# Tuning a minibinder against a lasso peptide B2 protein

A lone cysteine, with aromatic side chains for neighbors, marks the binding site on our target, the lasso peptide biosynthesis B2 protein from Sphingomonas. A 67-residue minibinder meets this site mainly through its first helix, a loop and a short strand.

Target: MAWPAGGGQSGRVARRLLSRFAAVTPERRRLLAEAAAALVAAWLLIRVRPFLKTLAFGQPAAGHDDGVAPRHLASAVVSAAGKLPWPMVCFPQGLALQRMLRRRGHDARLHYGIARPGEGPLKAHVWVSLDGETLVGGETAAEFREVARYP

Starting binder: SIELLQLLHEIFRLALDNGNRGGVVEIRFSPRVGRALRRAEDDPEAMREVMDELREVIERLRRRRRR

Here is the predicted structure of the unmutated complex.
């Protein structure tokens, strides 16, 4: 016989406290769902819509700022991208993150860069910054010369 | 510039399924473009050379997809 989970009243209070602890995890799940939705939308828009409509996706009207730190938003986008059944290159990730940041009133910028590592082929990269800090693509962004920014 | 952004968007669109997860898109440029790119931030003529080469890359990618 398994040890009882506790007394009646104490067990209910403990379950409520554990449930409130688990609510922190539900917030992460909501961020991941938002990020996944934004990624899929960006991916589809890039494939099927004109350039201006694609750029507009990253420029929504500002809404409610839920207080989530920008780096946690960036983490959610990267994590969600890793869970999708197809590879996500940097461009849909950048658009999705820019959208999530700007919906919360942050003035996130999308950067486009080109690099030539030695004698190899040129590479193109997209990354996102906020207040001068690179949130996605930062570890490789220093290797790229920025050739365009939006806004 | 907006026009440069439009060219890069088209390249990313045409290469969307070719990248690694979170990956950089590789583009072959001529050596002339590499020299122009180093000057492009401060030189509008160099920027135009980069943009012209991006247009050529787009045409090559479009021809390859039609095959």
């Amino acid at each position: 016989m398994a040890w009882p989970a506790g007394g009646g009243q104490s067990g209910r209070v403990a379950r409520r406290l554990l449930s409130r602890f688990a609510a922190v995890t539900p917030e992460r799940r909501r961020l991941l769902a938002e990020a996944a939705a934004a990624l899929v939308a960006a991916w589809l828009l890039i494939r099927v819509r004109p350039f201006l409509k694609t750029l507009a996706f990253g420029q929504p009207a500002a809404g409610h700022d839920d207080g989530v730190a920008p780096r946690h938003l960036a983490s959610a986008v990267v994590s969600a991208a890793g869970k999708l059944p197809w590879p996500m290159v940097c461009f849909p990730q950048g658009l999705a993150l820019q959208r999530m940041l700007r919906r919360r009133g942050h003035d996130a910028r999308l950067h486009y860069g080109i690099a030539r590592p030695g004698e190899g082929p040129l590479k193109a990269h997209v990354w996102v910054s906020l207040d001068g800090e690179t949130l996605v693509g930062g570890e490789t962004a220093a290797e790229f010369r920025e050739v365009a920014r939006y806004p | 510039s907006i026009e440069l952004l439009q060219l890069l968007h088209e390249i990313f669109r045409l290469a969307l399924d070719n990248g690694n997860r979170g990956g950089v898109v590789e583009i072959r440029f001529s050596p002339r473009v590499g020299r122009a790119l180093r000057r492009a931030e401060d030189d509008p003529e160099a920027m135009r050379e980069v943009m012209d080469e991006l247009r050529e890359v787009i045409e090559r990618l479009r021809r390859r997809r039609r095959r």

Every structure and binding outcome here is predicted by computer, not measured. Each mutant is built on the baseline, the best design so far, and compared with it. Swapped residues always belong to the binder, and the partners they touch belong to the target.

## L8M, G23N, F29V

Q: Leu8 touches target Tyr112, Gly23 makes a backbone hydrogen bond with Cys90, and Phe29 rests on Leu122. What do these swaps do?

A: The mutant outperforms the start in silico and becomes the baseline. Met8 adds Ile114 and Val147, Asn23 engages Val89, Cys90 and His125, and Val29 keeps Leu122. Broader coverage may help, though no swap can be credited alone.

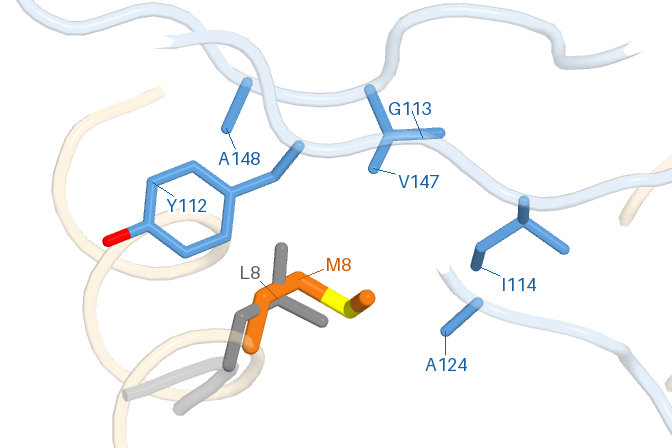
L8M is shown near Tyr112, Ile114 and Val147, with the old side chain gray, the new one orange and target residues blue. Each close-up shows one of several predicted models, with close polar atoms joined by dashes; only those that persist from model to model count as bonds in the text.

## F12Y, E41Y

Q: Phe12 nestles among target Phe91, Tyr112 and Ala124 through Val126, while Glu41 grazes Arg145. How do two tyrosines fare?

A: They underperform in silico. Tyr12 hydrogen-bonds to the Ala124 and His125 backbones but loses Tyr112, and Tyr41 leans on Arg145. A hydroxyl may be costly to bury in this largely nonpolar pocket.

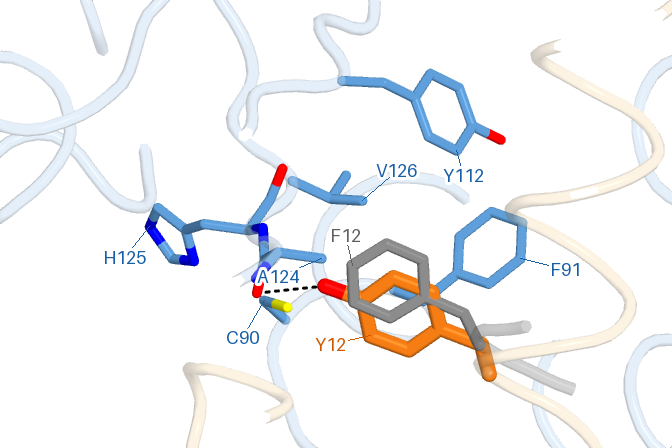
F12Y is shown with target Phe91, Ala124 and His125.

## L37H

Q: Leu37, in the second helix, touches target Ile114 and hydrogen-bonds through its backbone to Arg145. What happens with histidine?

A: It outperforms leucine in silico and is kept. His37 has no stable partner, while binder His9 gains Tyr112 and binder Ser30 bonds to Arg116. The local contacts do not explain the gain.

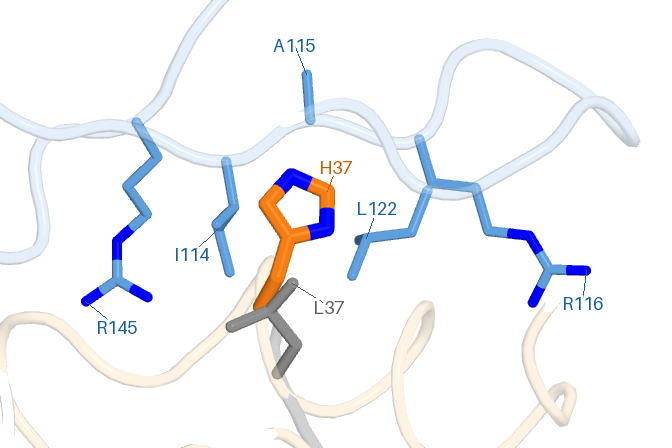
L37H is shown with target Ile114, Arg116 and Arg145.

## R21P, I27L, R28P

Q: Loop residue Arg21 lies against target Pro87, Ile27 pairs backbones with Leu122, and Arg28 brushes Pro121. What follows from swapping all three?

A: In silico, the mutant underperforms. Leu27 keeps the pairing and adds packing against Leu122, but neither proline holds a contact. The prolines may constrain the loops unfavorably.

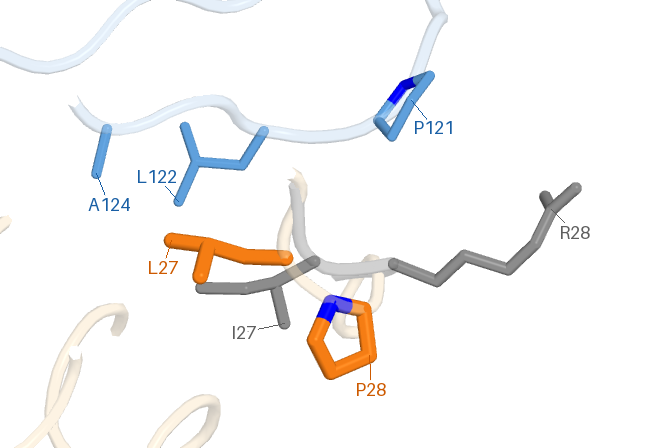
I27L and R28P are shown with target Pro121 and Leu122.

## D17E, R21P, I27L

Q: Asp17 forms a salt bridge with target Arg47. What if it changes along with Arg21, on Pro87, and Ile27, paired with Leu122?

A: This combination also underperforms in silico. Glu17 and Pro21 only skim the target, while Leu27 stays paired. Suspicion falls on R21P and I27L, shared with the previous mutant.

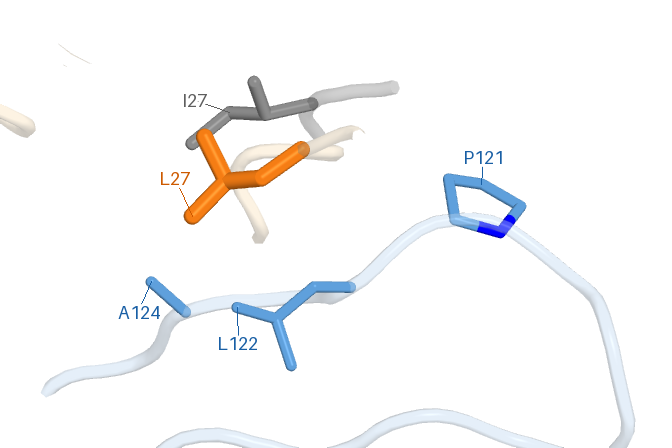
I27L is shown with target Leu122 and Ala124.

## L16I, E41L

Q: Leu16 contacts target Ile46, and Glu41 now forms a salt bridge with Arg145. How do isoleucine and leucine compare?

A: The pair underperforms in silico. Ile16 adds Arg47 and Pro92, and Leu41 touches Arg145 and Val147. Losing the salt bridge may outweigh the extra packing.

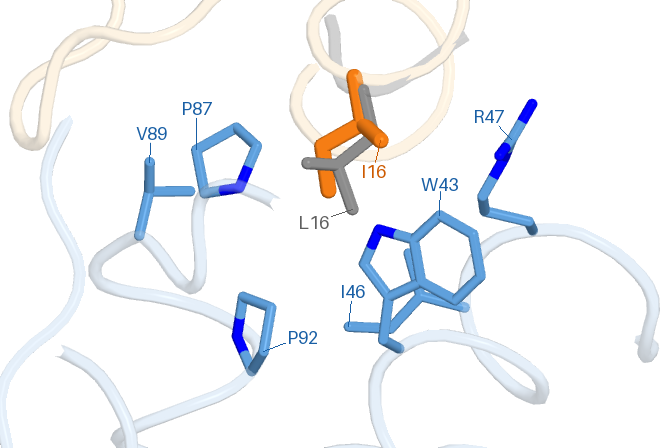
L16I is shown with target Ile46, Arg47 and Pro92.

## I2V, R21A, E26M

Q: Ile2 touches target Phe51, Arg21 touches Pro87, and Glu26 spans Pro121 and Lys123. What comes of these swaps?

A: The result underperforms in silico. Val2 and Met26 keep their partners, but Ala21 hardly reaches Pro87 and binder Asn23 loses Cys90. A looser loop could be responsible.

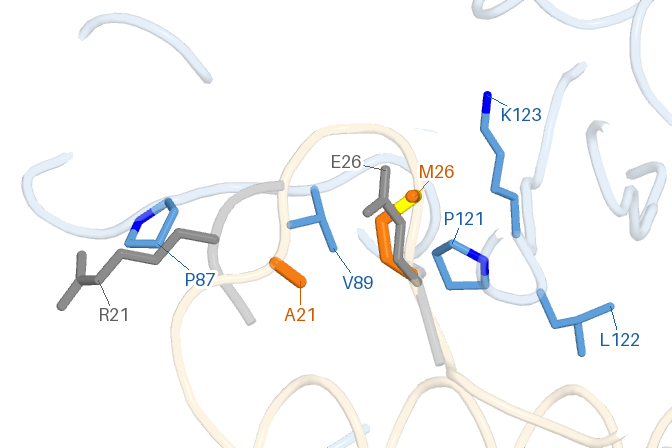
E26M and R21A are shown with target Pro87, Pro121 and Lys123.

## R21G, V24I, R39V

Q: Arg21 meets target Pro87, Val24 sits against Lys123, His125 and Phe144, and Arg39 grazes Arg145. How does this trio do?

A: It underperforms in silico. Ile24 adds Thr140 and the Val39 backbone bonds to Arg145, but Gly21 makes only glancing contact. Glycine may leave the loop too flexible.

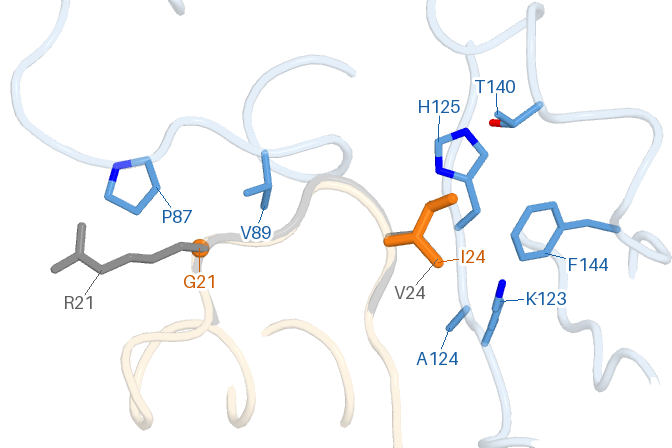
V24I and R21G are shown with target Pro87, His125 and Thr140.

## Q6R, R21P, V24I

Q: Gln6 rests on target Phe51, Arg21 on Pro87, and Val24 on Lys123, His125 and Phe144. What does replacing them bring?

A: Again the mutant underperforms in silico. Arg6 keeps Phe51 and Ile24 adds Thr140, while Pro21 scarcely meets Pro87. Removal of Arg21 is a recurring suspect, though it is not tested alone.

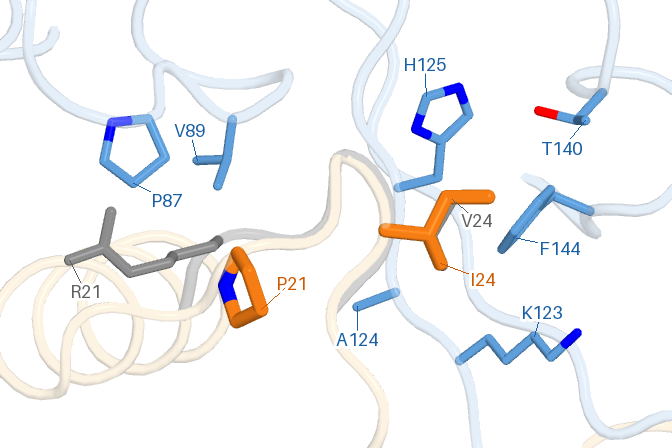
V24I and R21P are shown with target Pro87, Thr140 and Phe144.

## L4I, L16I

Q: In the first helix, Leu4 touches target Val147 and Leu16 touches Ile46. Does moving their side-chain branches matter?

A: The mutant roughly matches the baseline in silico and is not kept. Ile4 adds Ala148, and Ile16 adds Trp43, Arg47, Val89 and Pro92. More contacts need not mean stronger predicted binding.

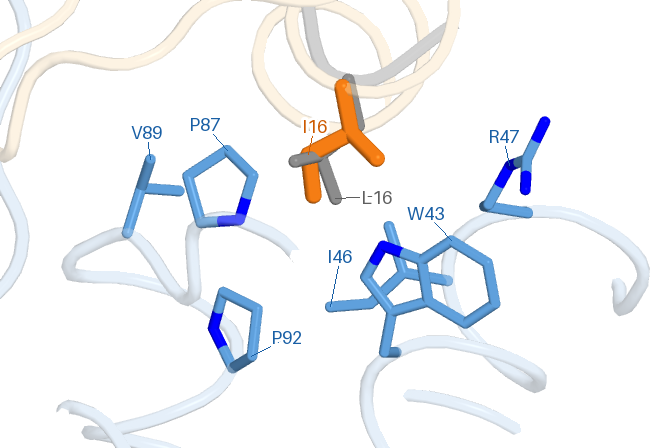
L16I is shown with target Trp43, Ile46 and Val89.

## V24I, V33F, G34R, M47L

Q: Val24 contacts target Lys123, His125 and Phe144, Gly34 brushes Arg116, and Val33 and Met47 lack regular partners. What is the combined effect?

A: The mutant outperforms in silico, and all four swaps carry forward. Phe33 reaches Leu122 and Arg34 bonds to the Gly120 backbone, while Ile24 keeps the same partners and Leu47 has none. The second helix's new grip plausibly helps.

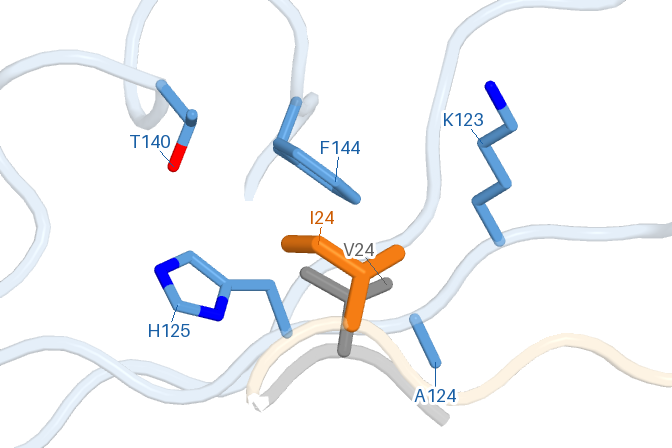
V24I is shown with target Lys123, His125 and Phe144.

## F12I, E26L, F33M

Q: Phe12 fills the pocket by target Cys90, Glu26 touches Pro121 and Lys123, and Phe33 covers Leu122. How do aliphatic replacements fare?

A: They underperform in silico. Ile12 retains only Phe91 and Tyr112, Leu26 loses Lys123, and Met33 just grazes Leu122. The rings probably fill space that these side chains cannot.

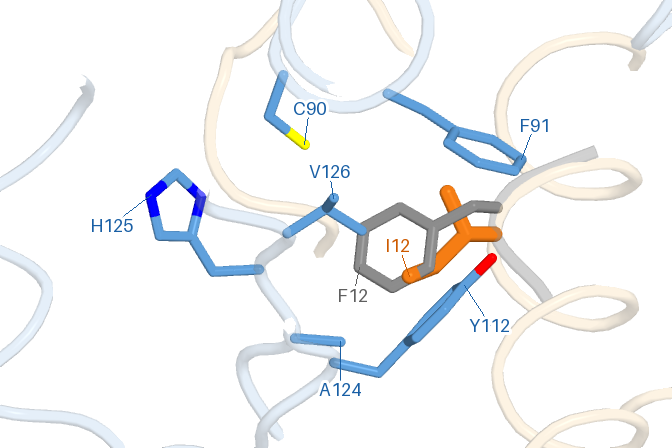
F12I is shown with target Cys90, Phe91 and Tyr112.

## D17E, R28P, V50A

Q: Asp17 pairs its charge with target Arg47, Arg28 skims Pro121, and Val50 has no consistent contact. What happens when they change together?

A: The mutant outperforms in silico and becomes the baseline. Glu17 gives up the salt bridge, and Pro28 and Ala50 gain nothing, so the contacts leave this result unexplained.

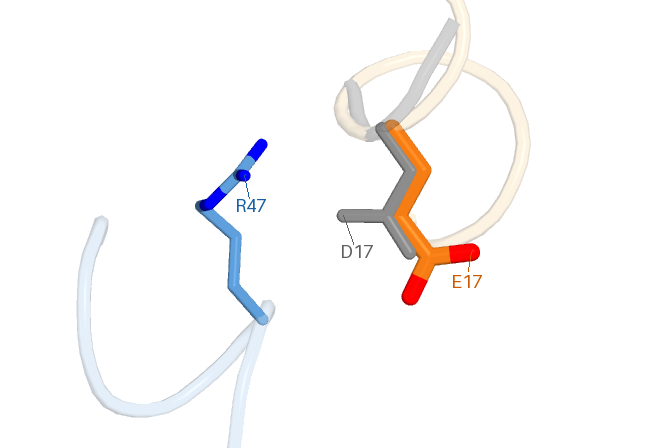
D17E is shown with target Arg47.

## I27K

Q: Ile27, in the strand, lies against target Leu122 and pairs with its backbone. What does lysine do here?

A: It underperforms in silico by a wide margin. The binder shifts its pose, and Lys27 ends up against Val89. A charged side chain probably suits the nonpolar surface at Leu122 poorly.

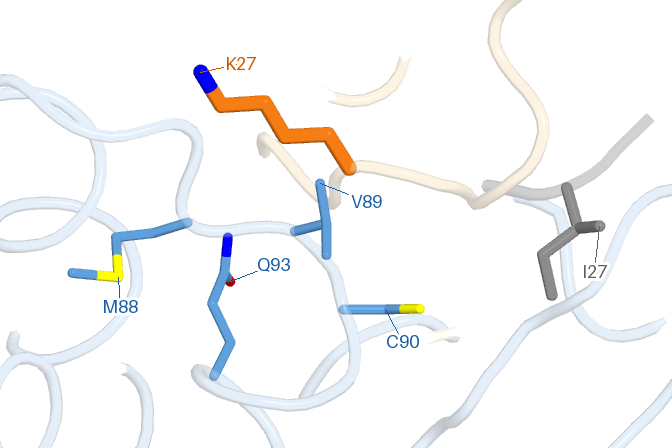
I27K is shown near target Val89 and Cys90, with the old binder laid onto the new pose.

## Q6I, M8F, L16I, H37M

Q: Gln6 touches target Phe51, Met8 the Tyr112 patch, and Leu16 the Ile46 patch. His37 now contacts Ile114, Arg116 and Pro117 and bonds to the Ala115 backbone. How do these swaps play out?

A: The mutant underperforms heavily in silico. Ile6 keeps Phe51, and Phe8 and Ile16 add contacts, but Met37 retains only Ile114. Losing histidine's hydrogen bond, or crowding at position 8, may be the cause.

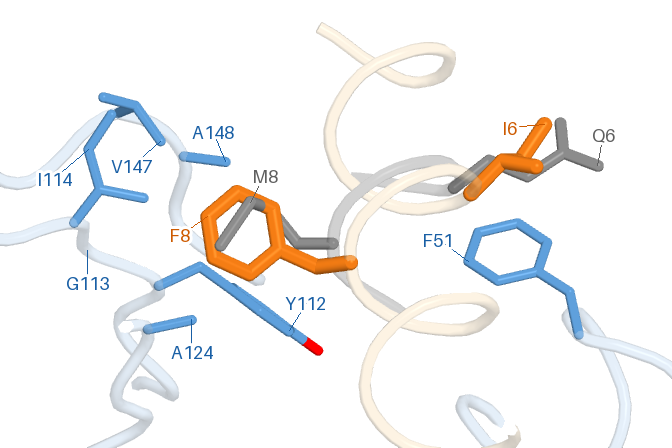
M8F and Q6I are shown with target Phe51, Tyr112 and Ile114.

## L5M, R21K, H37L

Q: Leu5 sits among target Phe51, Leu55, Tyr112, Ala148 and Tyr150, Arg21 touches Pro87, and His37 engages Ile114 through Pro117. What results from swapping them?

A: In silico, this mutant underperforms sharply. Met5 loses Leu55, Lys21 keeps Pro87, and Leu37 holds only Ile114. Removing His37 is again a plausible, though unisolated, cause.

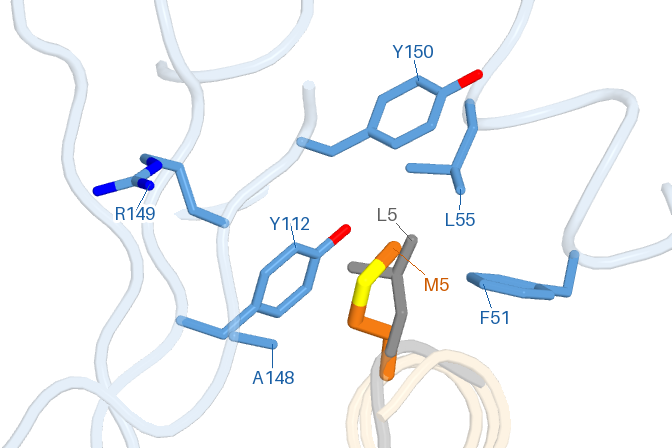
L5M is shown with target Phe51, Leu55 and Tyr150.

## R64E

Q: Arg64, in the third helix, has no lasting target contact. Does reversing its charge matter?

A: The mutant about ties in silico, and the baseline stays. Glu64 also lacks a partner, which likely explains the indifference.

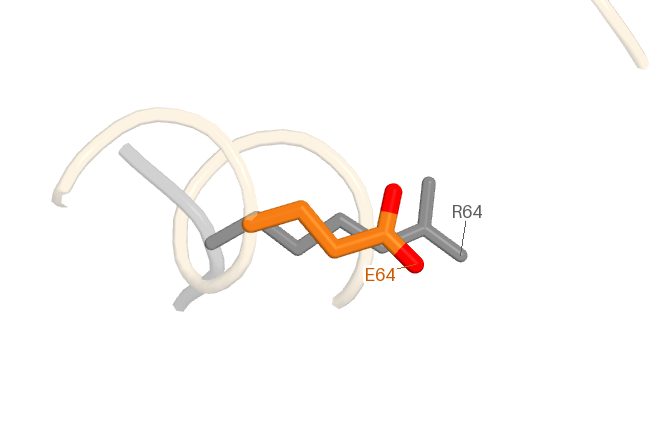
R64E is shown with no target residue close enough to draw.

## N20Q, L47M

Q: Asn20 brushes target Pro87 and Val89, and Leu47 now rests on Arg145. What do longer side chains do?

A: They outperform the baseline in silico and are kept. Both retain the same partners, while binder Asn23 gains a hydrogen bond to Gln93 and binder Leu16 reaches Val89. Other contacts are lost, so the cause is unclear.

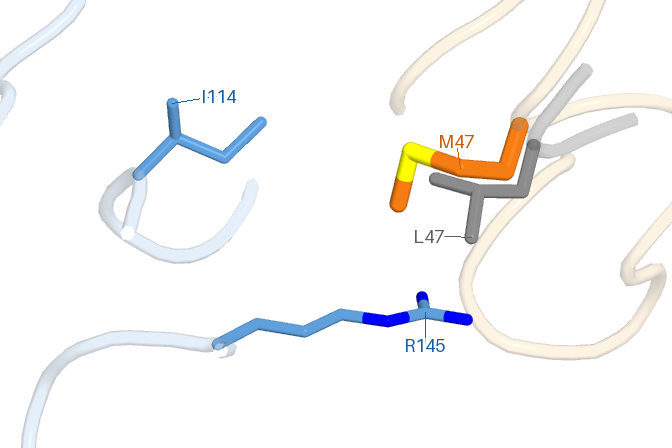
L47M is shown with target Ile114 and Arg145.

## L4N, F12Q, R38A, M47L

Q: Leu4 grazes target Val147, Phe12 occupies the Cys90 pocket, Arg38 skims Pro117, and Met47 touches Arg145. How does this set fare?

A: It underperforms in silico. Asn4 bonds to the Val147 backbone, and Ala38 and Leu47 keep their partners, but Gln12 holds only Phe91 and Val126. Polar glutamine is probably a poor filler for this pocket.

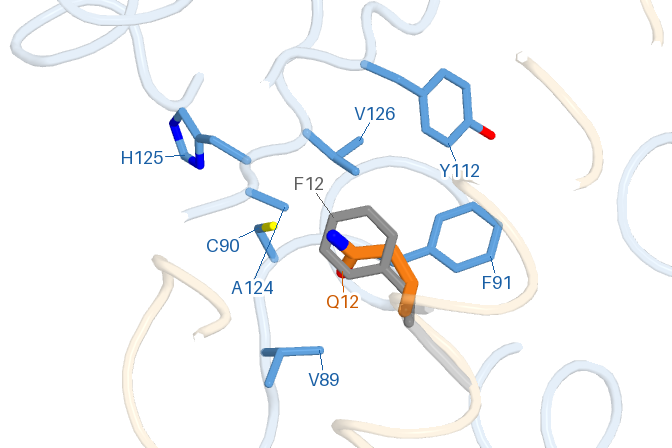
F12Q is shown with target Cys90, Phe91 and Val126.

## The resulting design

The best design is the N20Q, L47M mutant, which far outperforms the start in silico and has a confidently predicted interface. It carries L8M, D17E, N20Q, G23N, V24I, R28P, F29V, V33F, G34R, L37H and V50A, with position 47 back to methionine.

Final binder: SIELLQLMHEIFRLALENGQRGNIVEIPVSPRFRRAHRRAEDDPEAMREAMDELREVIERLRRRRRR

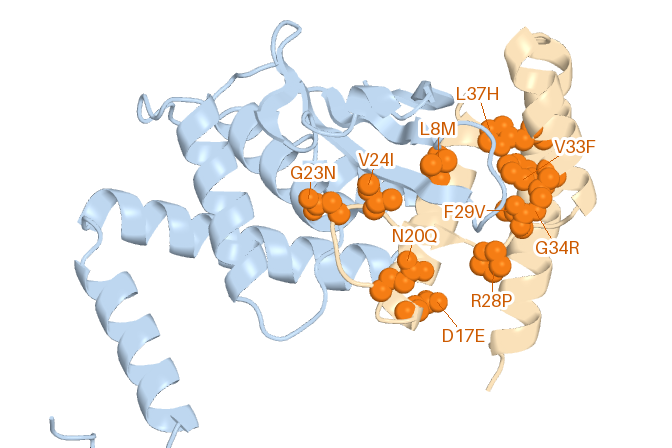
The final complex shows the target in pale blue, the binder in pale orange and side chains changed from the start as orange spheres.

## What this target wants

The predictions favor a largely nonpolar face on the first helix, with Leu5 and Met8 around target Tyr112, Phe12 beside Cys90 and Phe91, and Leu16 against Trp43 and Ile46. Binder His9 and Arg13 add hydrogen bonds alongside.

In the loop and strand, they favor Arg21 on target Pro87, a hydrogen-bonding Asn23, and nonpolar Val25 and Ile27 pairing backbones with Ala124 and Leu122. In the second helix, they favor aromatic Phe33 on target Leu122, with Arg34 and His37 bonding to the neighboring target loop.

The clearest thing to avoid is lysine at binder position 27. Every mutant that replaces Phe12, Arg21 or His37 also underperforms in silico, although always in company with other swaps.